The starting design is a 115-residue nanobody modelled against the copper chaperone CopZ from Eubacteriales.

Target sequence: MVEAKNSVSMSTRVGGLSDEGGKKEIEHNLMQVDGVQDVQVSLDEKKVTVNFDQTVISNDYILRTLNSLGYSPYIEY

Starting nanobody: QLQLVESGGGLVQAGGSMRLSCAASRNVDYDTLGWHRQAPGKQRELVAKIFGIVEVWADSVKGRFTISRDNTKNTVYLQMNSLKVEDTAVYYCAATLKSTRETYWGQGTQVTVSS

Predicted structure:
């Protein structure tokens, strides 16, 4: 049996996301992070979903990265 | 200090649905609440957790399980849909306190999915 990966997905809404430029910025920057395996961004929902290896990177780091890019995950819609 | 009481487990047919509940003995509004599971012969694994508006889930339950909370009842829920035999496990509620970073566990509830 192949050992189950420690891959998880995180979903959060973000502020500051309004157009394709922002979507591409989030995708590009998060895909450069070690441990990130996939990034999906929904403009309609203002939502970012990240698939990652939690033994390599934490959800906190991903949230801080989004915040530092100007797409704060702590702003409600 | 914090007690967690799970309910809602039992026997369900594959493809079916089940909702687990976990009531906390005090306010947990700012804490991380979640569900873990342990199948026979396996290590306990994260199923899903929620803190604020952020949700985290294991790839194995993607699209099938939904975590939610009702802060007025100090309760976290796990809605499990499209259940598979592989979901058979003891499900444990967990709360990690923001203030102390200590994790408290419930006693567990058995979920058995029959084919």
């Amino acid at each position: 049996m192949v050992e189950a990966k420690n891959s998880v997905s995180m979903s959060t809404r973000v502020g500051g996301l309004s157009d394709e430029g922002g979507k591409k910025e989030i995708e590009h920057n998060l895909m450069q992070v070690d441990g990130v395996q996939d990034v999906q961004v929904s403009l309609d929902e203002k939502k970012v979903t990240v698939n990652f290896d939690q033994t390599v990177i934490s959800n906190d780091y991903i949230l801080r990265t989004l915040n530092s890019l100007g797409y704060s995950p702590y702003i409600e819609y | 200090q914090l007690q967690l009481v799970e309910s809602g487990g039992g026997l369900v047919q594959a493809g079916g649905s089940m909702r687990l509940s976990c009531a906390a003995s005090r306010n947990v509004d700012y804490d991380t609440l979640g569900w873990h599971r342990q199948a026979p012969g396996k290590q306990r694994e994260l199923v899903a957790k929620i803190f604020g508006i952020v949700e985290v889930w294991a790839d194995s339950v993607k699209g099938r399980f939904t975590i939610s909370r009702d802060n007025t009842k100090n309760t976290v829920y796990l809605q499990m849909n499209s259940l598979k035999v592989e979901d058979t496990a003891v499900y444990y509620c967990a709360a990690t306190l923001k203030s102390t970073r200590e994790t408290y566990w419930g006693q567990g509830t058995q979920v058995t999915v029959s084919s």

Every structure and binding outcome here is computed, and none is measured. Residues are numbered sequentially along each chain, not by an antibody scheme.

The nanobody lays its CDR2 alongside a target strand, with E55 and W57 making backbone-to-backbone hydrogen bonds to target S11 and S9, respectively. W57 also covers target S9, S11 and T49. Binder F51 meets target helix residue L63, V54 packs against target M10, T12 and L63, and V56 against target V8, M10 and N59. At one end, binder I53 leans on target R13. At the other, framework D59 touches target S7 and hydrogen-bonds to target N51. Each mutant is built on and compared with the incumbent, the best design so far.

What does F51Y/W57P do to the starting design?

Predicted affinity falls sharply, and the mutant cannot be placed reliably on the target. Proline lacks both the broad ring of W57 and a backbone NH for strand pairing, which could undo the link to target S9. The hydroxyl added near target L63 may also contribute.

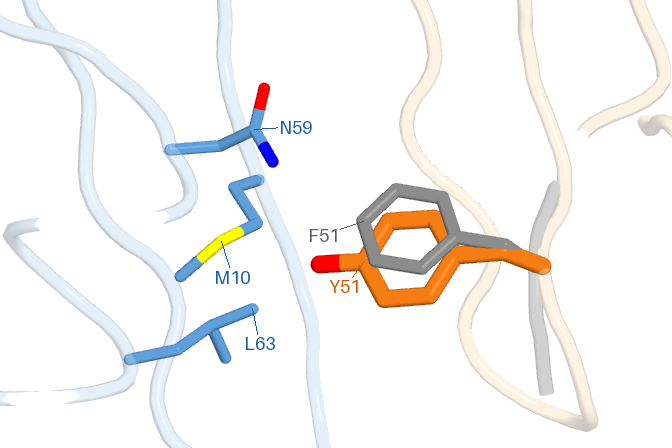
F51Y overlaid on the earlier pose, with the old side chain gray, the new one orange, and target M10, N59 and L63 blue. Dashes in these pictures mark polar contacts in a single prediction; some don't hold up in repeat predictions, and the text doesn't count them.

How does the charge reversal E55K fare?

It is predicted to bind more weakly, with no dependable pose. Lysine could in principle keep the backbone bond that E55 makes to target S11, so that contact does not explain the loss. Positive charge may be unwelcome here.

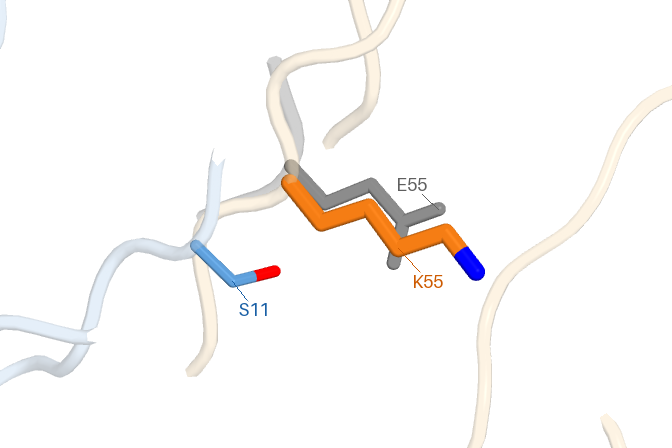
E55K beside target S11.

What happens when I53G removes a CDR2 side chain?

Predicted affinity rises, and this mutant becomes the incumbent. Isoleucine rests on target R13, whereas glycine only grazes target S11 to R13 and Y74 to E76. A small, flexible residue plausibly lets the loop settle between these two stretches.

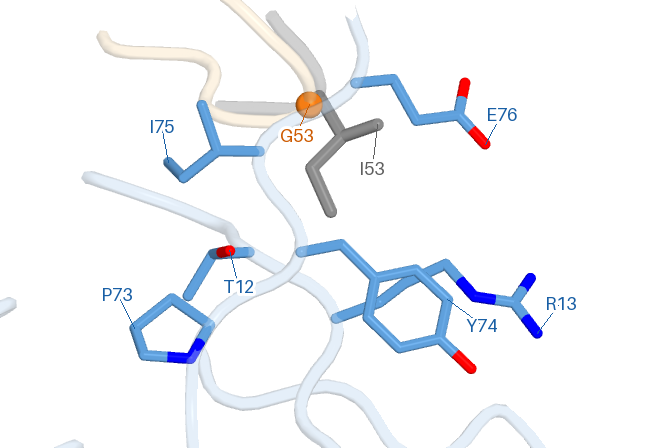
I53G among target T12, R13 and P73 to E76.

With G53 in place, what comes of G52F/W57Y?

The pair is computed to be strongly unfavorable, and no trustworthy pose emerges. Phenylalanine adds bulk where G52 skims target I75 and E76, while tyrosine shrinks the ring lying over target S9 to S11 and T49. Either swap could be responsible.

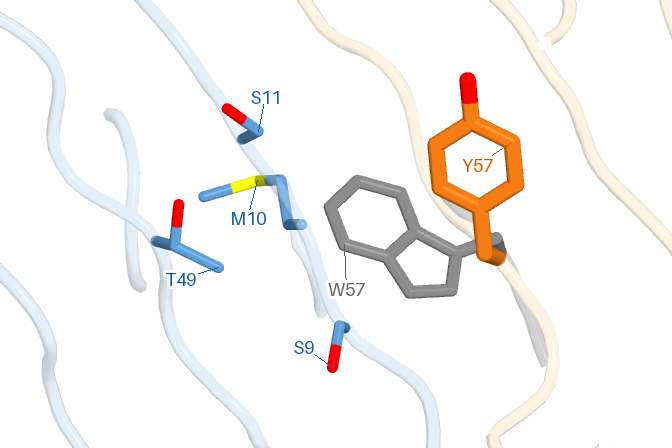
W57Y overlaid on the earlier pose, near target S9, M10, S11 and T49.

How about F51L/G52Y?

This mutant is predicted to bind more weakly. L51 loses phenylalanine's contact with target L63 and finds no steady replacement. Y52 reaches target Y74, binder V56 picks up target N59, and binder D59 bonds to target S9, but Y30 in CDR1 leaves target Y77. The gains apparently do not cover the losses.

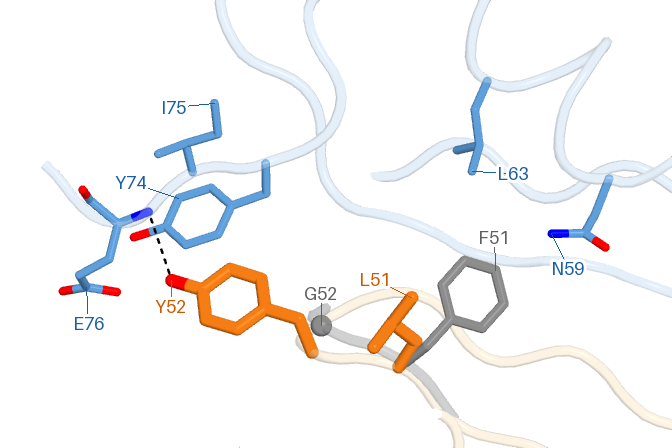
F51L/G52Y with target N59, L63 and Y74 to E76.

What is the effect of V56W alone?

It is predicted to destabilize the complex. Valine sits against target V8 and M10, and tryptophan keeps M10 but trades V8 for target N59. Binder F51 also shifts from target L63 to Y77, which suggests that the large ring disturbs the packing between the target's strand and helix.

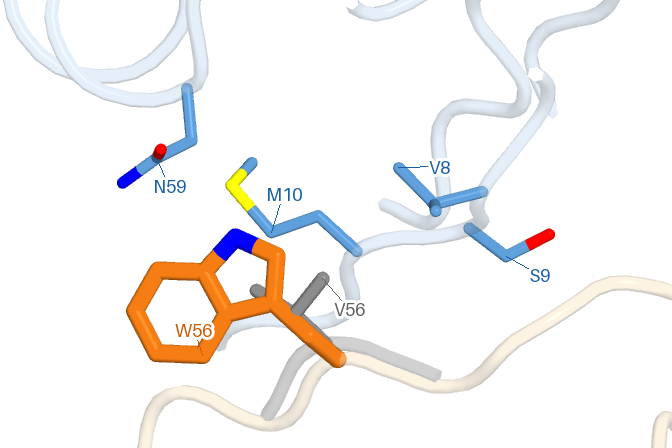
V56W with target V8, S9, M10 and N59.

Where does G53I/W57Y lead?

Predicted affinity falls steeply, and the binding arrangement becomes uncertain. Isoleucine at 53 has already compared poorly with glycine, and a smaller ring over the target strand may add to that cost.

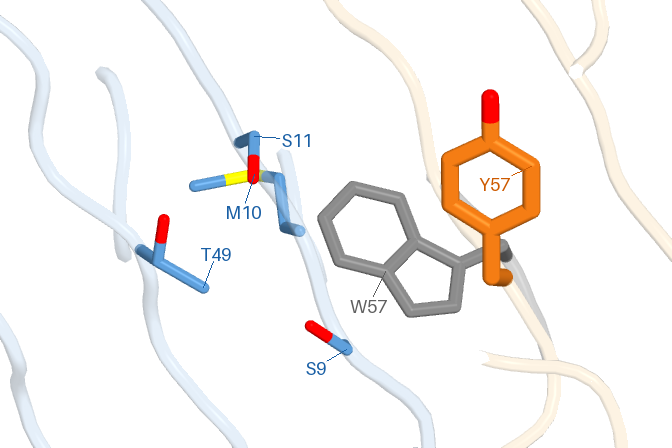
W57Y facing target S9, M10, S11 and T49.

What if G53A/V54L adds one carbon at each of two neighbors?

The result is computed to be unfavorable. A53 now packs against target R13, and L54 keeps valine's partners, target M10 and L63. Binder V56 gains target N59 and binder D59 gains target V8, yet F51 loses target L63. The added bulk may nudge the loop out of its preferred fit.

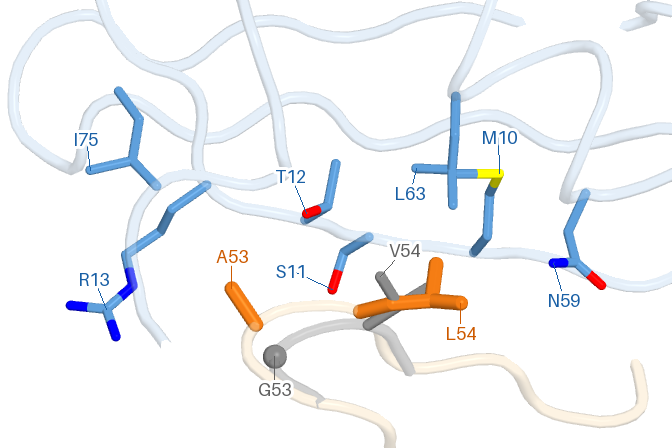
G53A/V54L near target M10 to R13, N59, L63 and I75.

How does F51W/G53Q/W57G compare?

It is predicted to bind more weakly than the incumbent. W51 holds on to target L63, and Q53 reaches much further than glycine, touching target R13 and Y77 and hydrogen-bonding to the backbone of target P73 and I75. G57 retains the backbone bond to target S9 but none of tryptophan's packing, and binder Y30 loses target Y77. The lost aromatic contacts may outweigh the new polar ones.

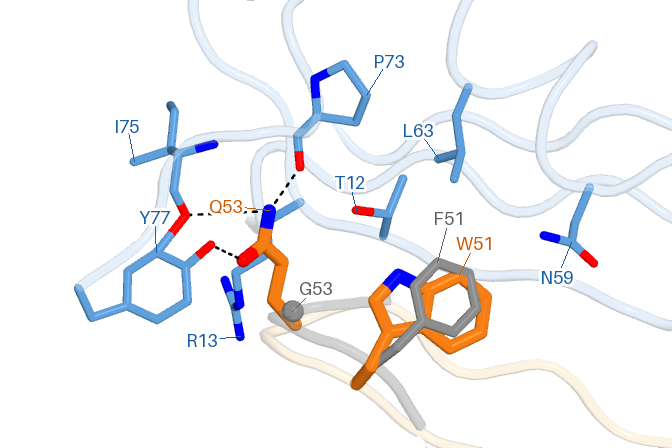
F51W and G53Q with target residues including R13, L63, P73, I75 and Y77.

What follows from Y30K/W57Y/R101G, one swap in each CDR?

Together they are predicted to destabilize the complex greatly, leaving no reliable pose. The swaps remove the ring that meets target Y77 and reduce the one covering the target strand. R101 has no lasting target contact, so the other two are likelier causes, though neither is isolated.

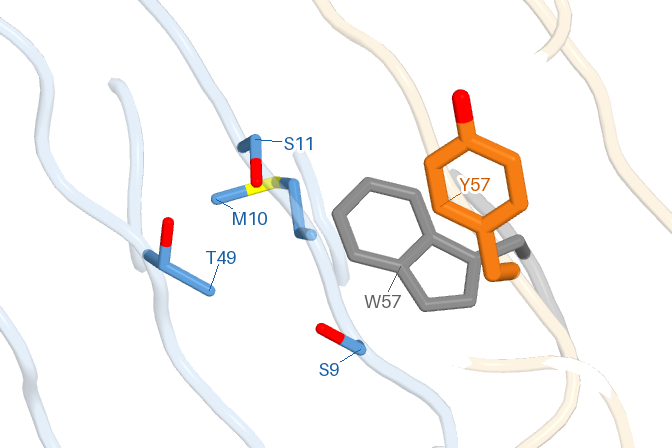
W57Y alongside target S9 to S11 and T49.

And Y30R/V56I/W57Y?

Predicted affinity falls. R30 gives up tyrosine's contact with target Y77, and Y57 keeps the backbone bond to target S9 without tryptophan's packing, so tyrosine seems an incomplete substitute. Meanwhile, I56 adds target N59 to its contacts with V8 and M10, and binder K62 takes over from D59 in bonding to target N51.

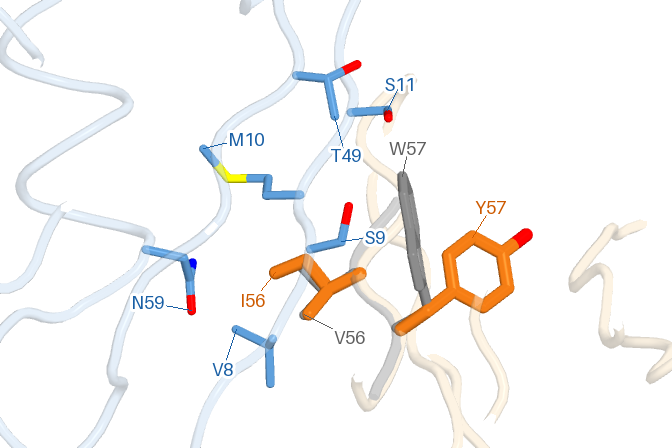
V56I and W57Y with target V8 to S11, T49 and N59.

What does E55F/V56I bring?

This mutant is predicted to bind more tightly and becomes the incumbent. F55 preserves the backbone bond to target S11, while I56 keeps target V8 and M10 and extends to target N59. Both new residues suit a strand, and isoleucine's extra carbon may improve the fit. Neither swap is tested alone, so the credit cannot be divided.

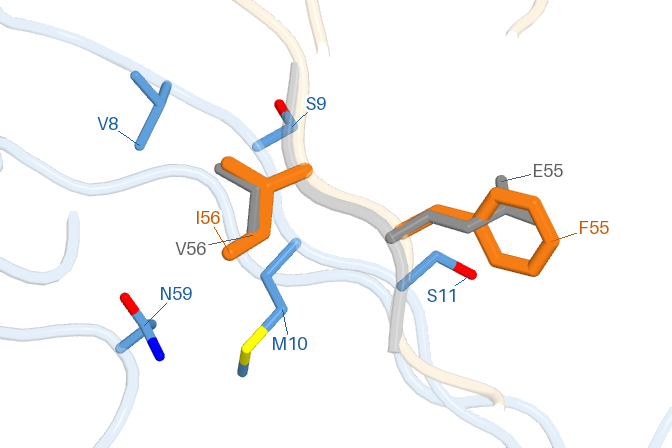
E55F/V56I beside target V8 to S11 and N59.

What if those positions turn polar, as in F55N/I56Q?

The change is computed to be highly unfavorable, and the nanobody finds no convincing placement. Glutamine brings an amide to the nonpolar patch of target V8 and M10. Asparagine, a poor strand former, may also loosen the pairing with target S11.

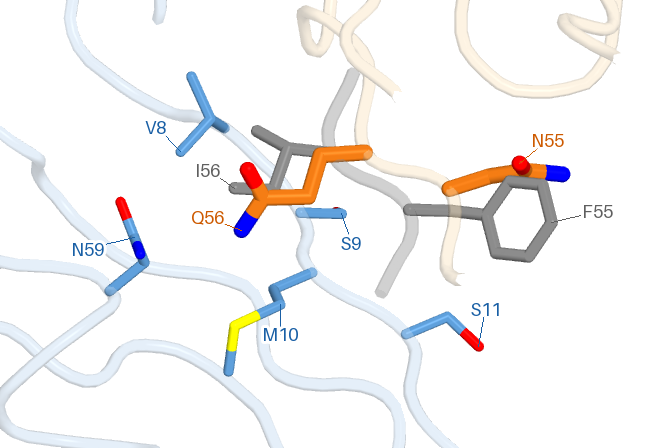
F55N/I56Q overlaid on the earlier pose, with target V8 to S11 and N59.

How does the incumbent take Y30F/G53L/V54L?

The mutant is predicted to bind far more weakly, and its pose is unresolved. F30 drops a hydroxyl near target Y77, while the leucines enlarge the loop beside target M10 to R13 and L63. Crowding would fit the other results at 53, but remains an inference.

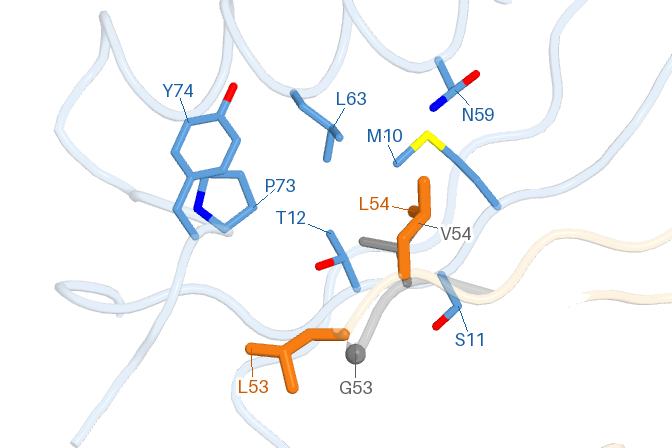
G53L and V54L with target M10 to T12, N59, L63, P73 and Y74.

What about three aromatic swaps, G53F/F55Y/W57F?

Predicted affinity falls a long way, with no pose firm enough to read contacts from. Y55 only adds a hydroxyl to the residue paired with target S11. Losing the glycine and trimming the ring over target S9, S11 and T49 seem likelier causes.

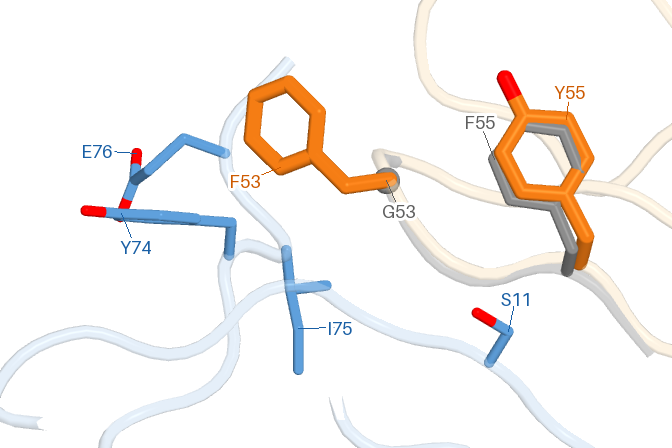
G53F and F55Y overlaid on the earlier pose, near target S11 and Y74 to E76.

How does D29N/F55E/W57Y turn out?

It is computed to be very unfavorable. N29 loses a faint CDR1 contact with target Y77. E55 and Y57 keep the backbone bonds to target S11 and S9, but tryptophan's packing disappears, as does the bond from binder D59 to target N51. Although binder K62 now touches target S9, backbone pairing appears to need more side-chain support than this.

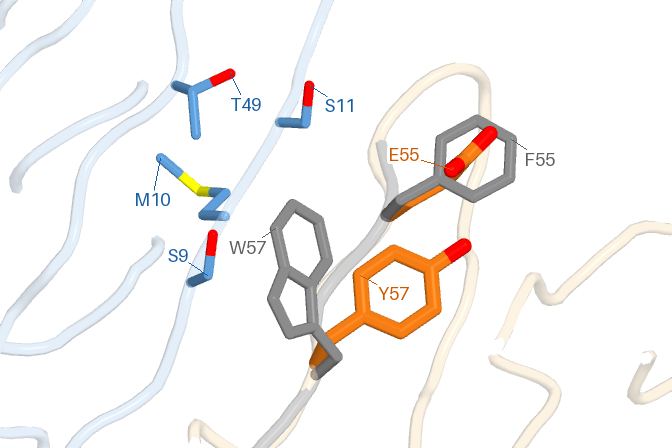
F55E and W57Y against target S9, M10, S11 and T49.

What results from F51H/I56V/R101D?

These swaps are predicted to stabilize the complex, making a new incumbent. H51 leaves phenylalanine's partner, target L63, to pack against and hydrogen-bond with target Y77, a natural role for a polar ring. V56 keeps the same target partners as isoleucine: V8, M10 and N59. D101 in CDR3, like the arginine before it, makes no steady contact, though a longer-range charge effect is possible. The histidine bond is a plausible explanation, but no mutant isolates it.

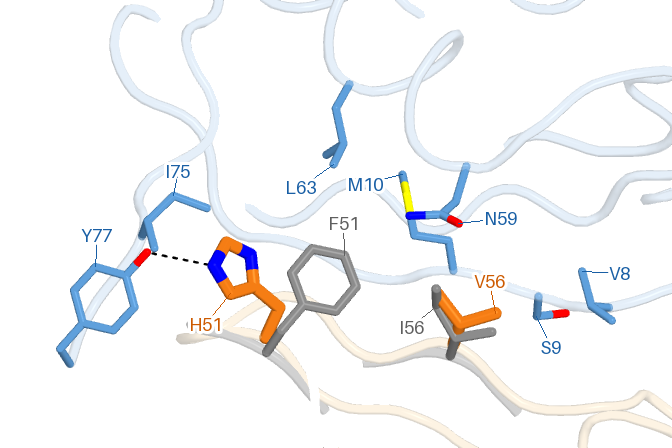
F51H and I56V with target V8 to M10, N59, L63, I75 and Y77.

Which design ranks best overall?

It carries F51H/I53G/E55F/R101D relative to the start and is predicted to bind far more tightly, with moderate confidence in the modelled interface.

Its sequence: QLQLVESGGGLVQAGGSMRLSCAASRNVDYDTLGWHRQAPGKQRELVAKIHGGVFVWADSVKGRFTISRDNTKNTVYLQMNSLKVEDTAVYYCAATLKSTDETYWGQGTQVTVSS

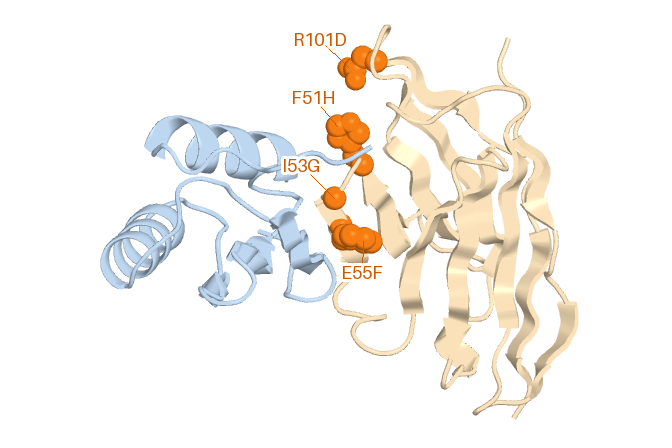
The whole final complex, with the target pale blue, the binder pale orange and the side chains that differ from the start as orange spheres.

What does this target want from a binder?

The predictions favor a strand running from CDR2 into the framework, whose backbone pairs with target S11, S9 and S7 through binder positions 55, 57 and 59. They favor tryptophan at 57 to cover target S9 to S11 and T49. Every mutant replacing it ranks lower, although each carries other swaps too. Compact nonpolar residues suit the patch formed by target V8, M10 and L63, with valine at 54 and valine or isoleucine at 56.

Glycine is preferred at 53, and the best design also has glycine at 52 and phenylalanine at 55. Around this core, its Y30 and H51 engage target Y77, its K49 bonds to target N59, and its D59 bonds to target N51. The predictions argue against lysine at 55 and tryptophan at 56. On the less direct evidence of combined swaps, they also discourage added bulk at 52 to 54, polar amides at 55 and 56, basic residues at 30, and anything smaller than tryptophan at 57.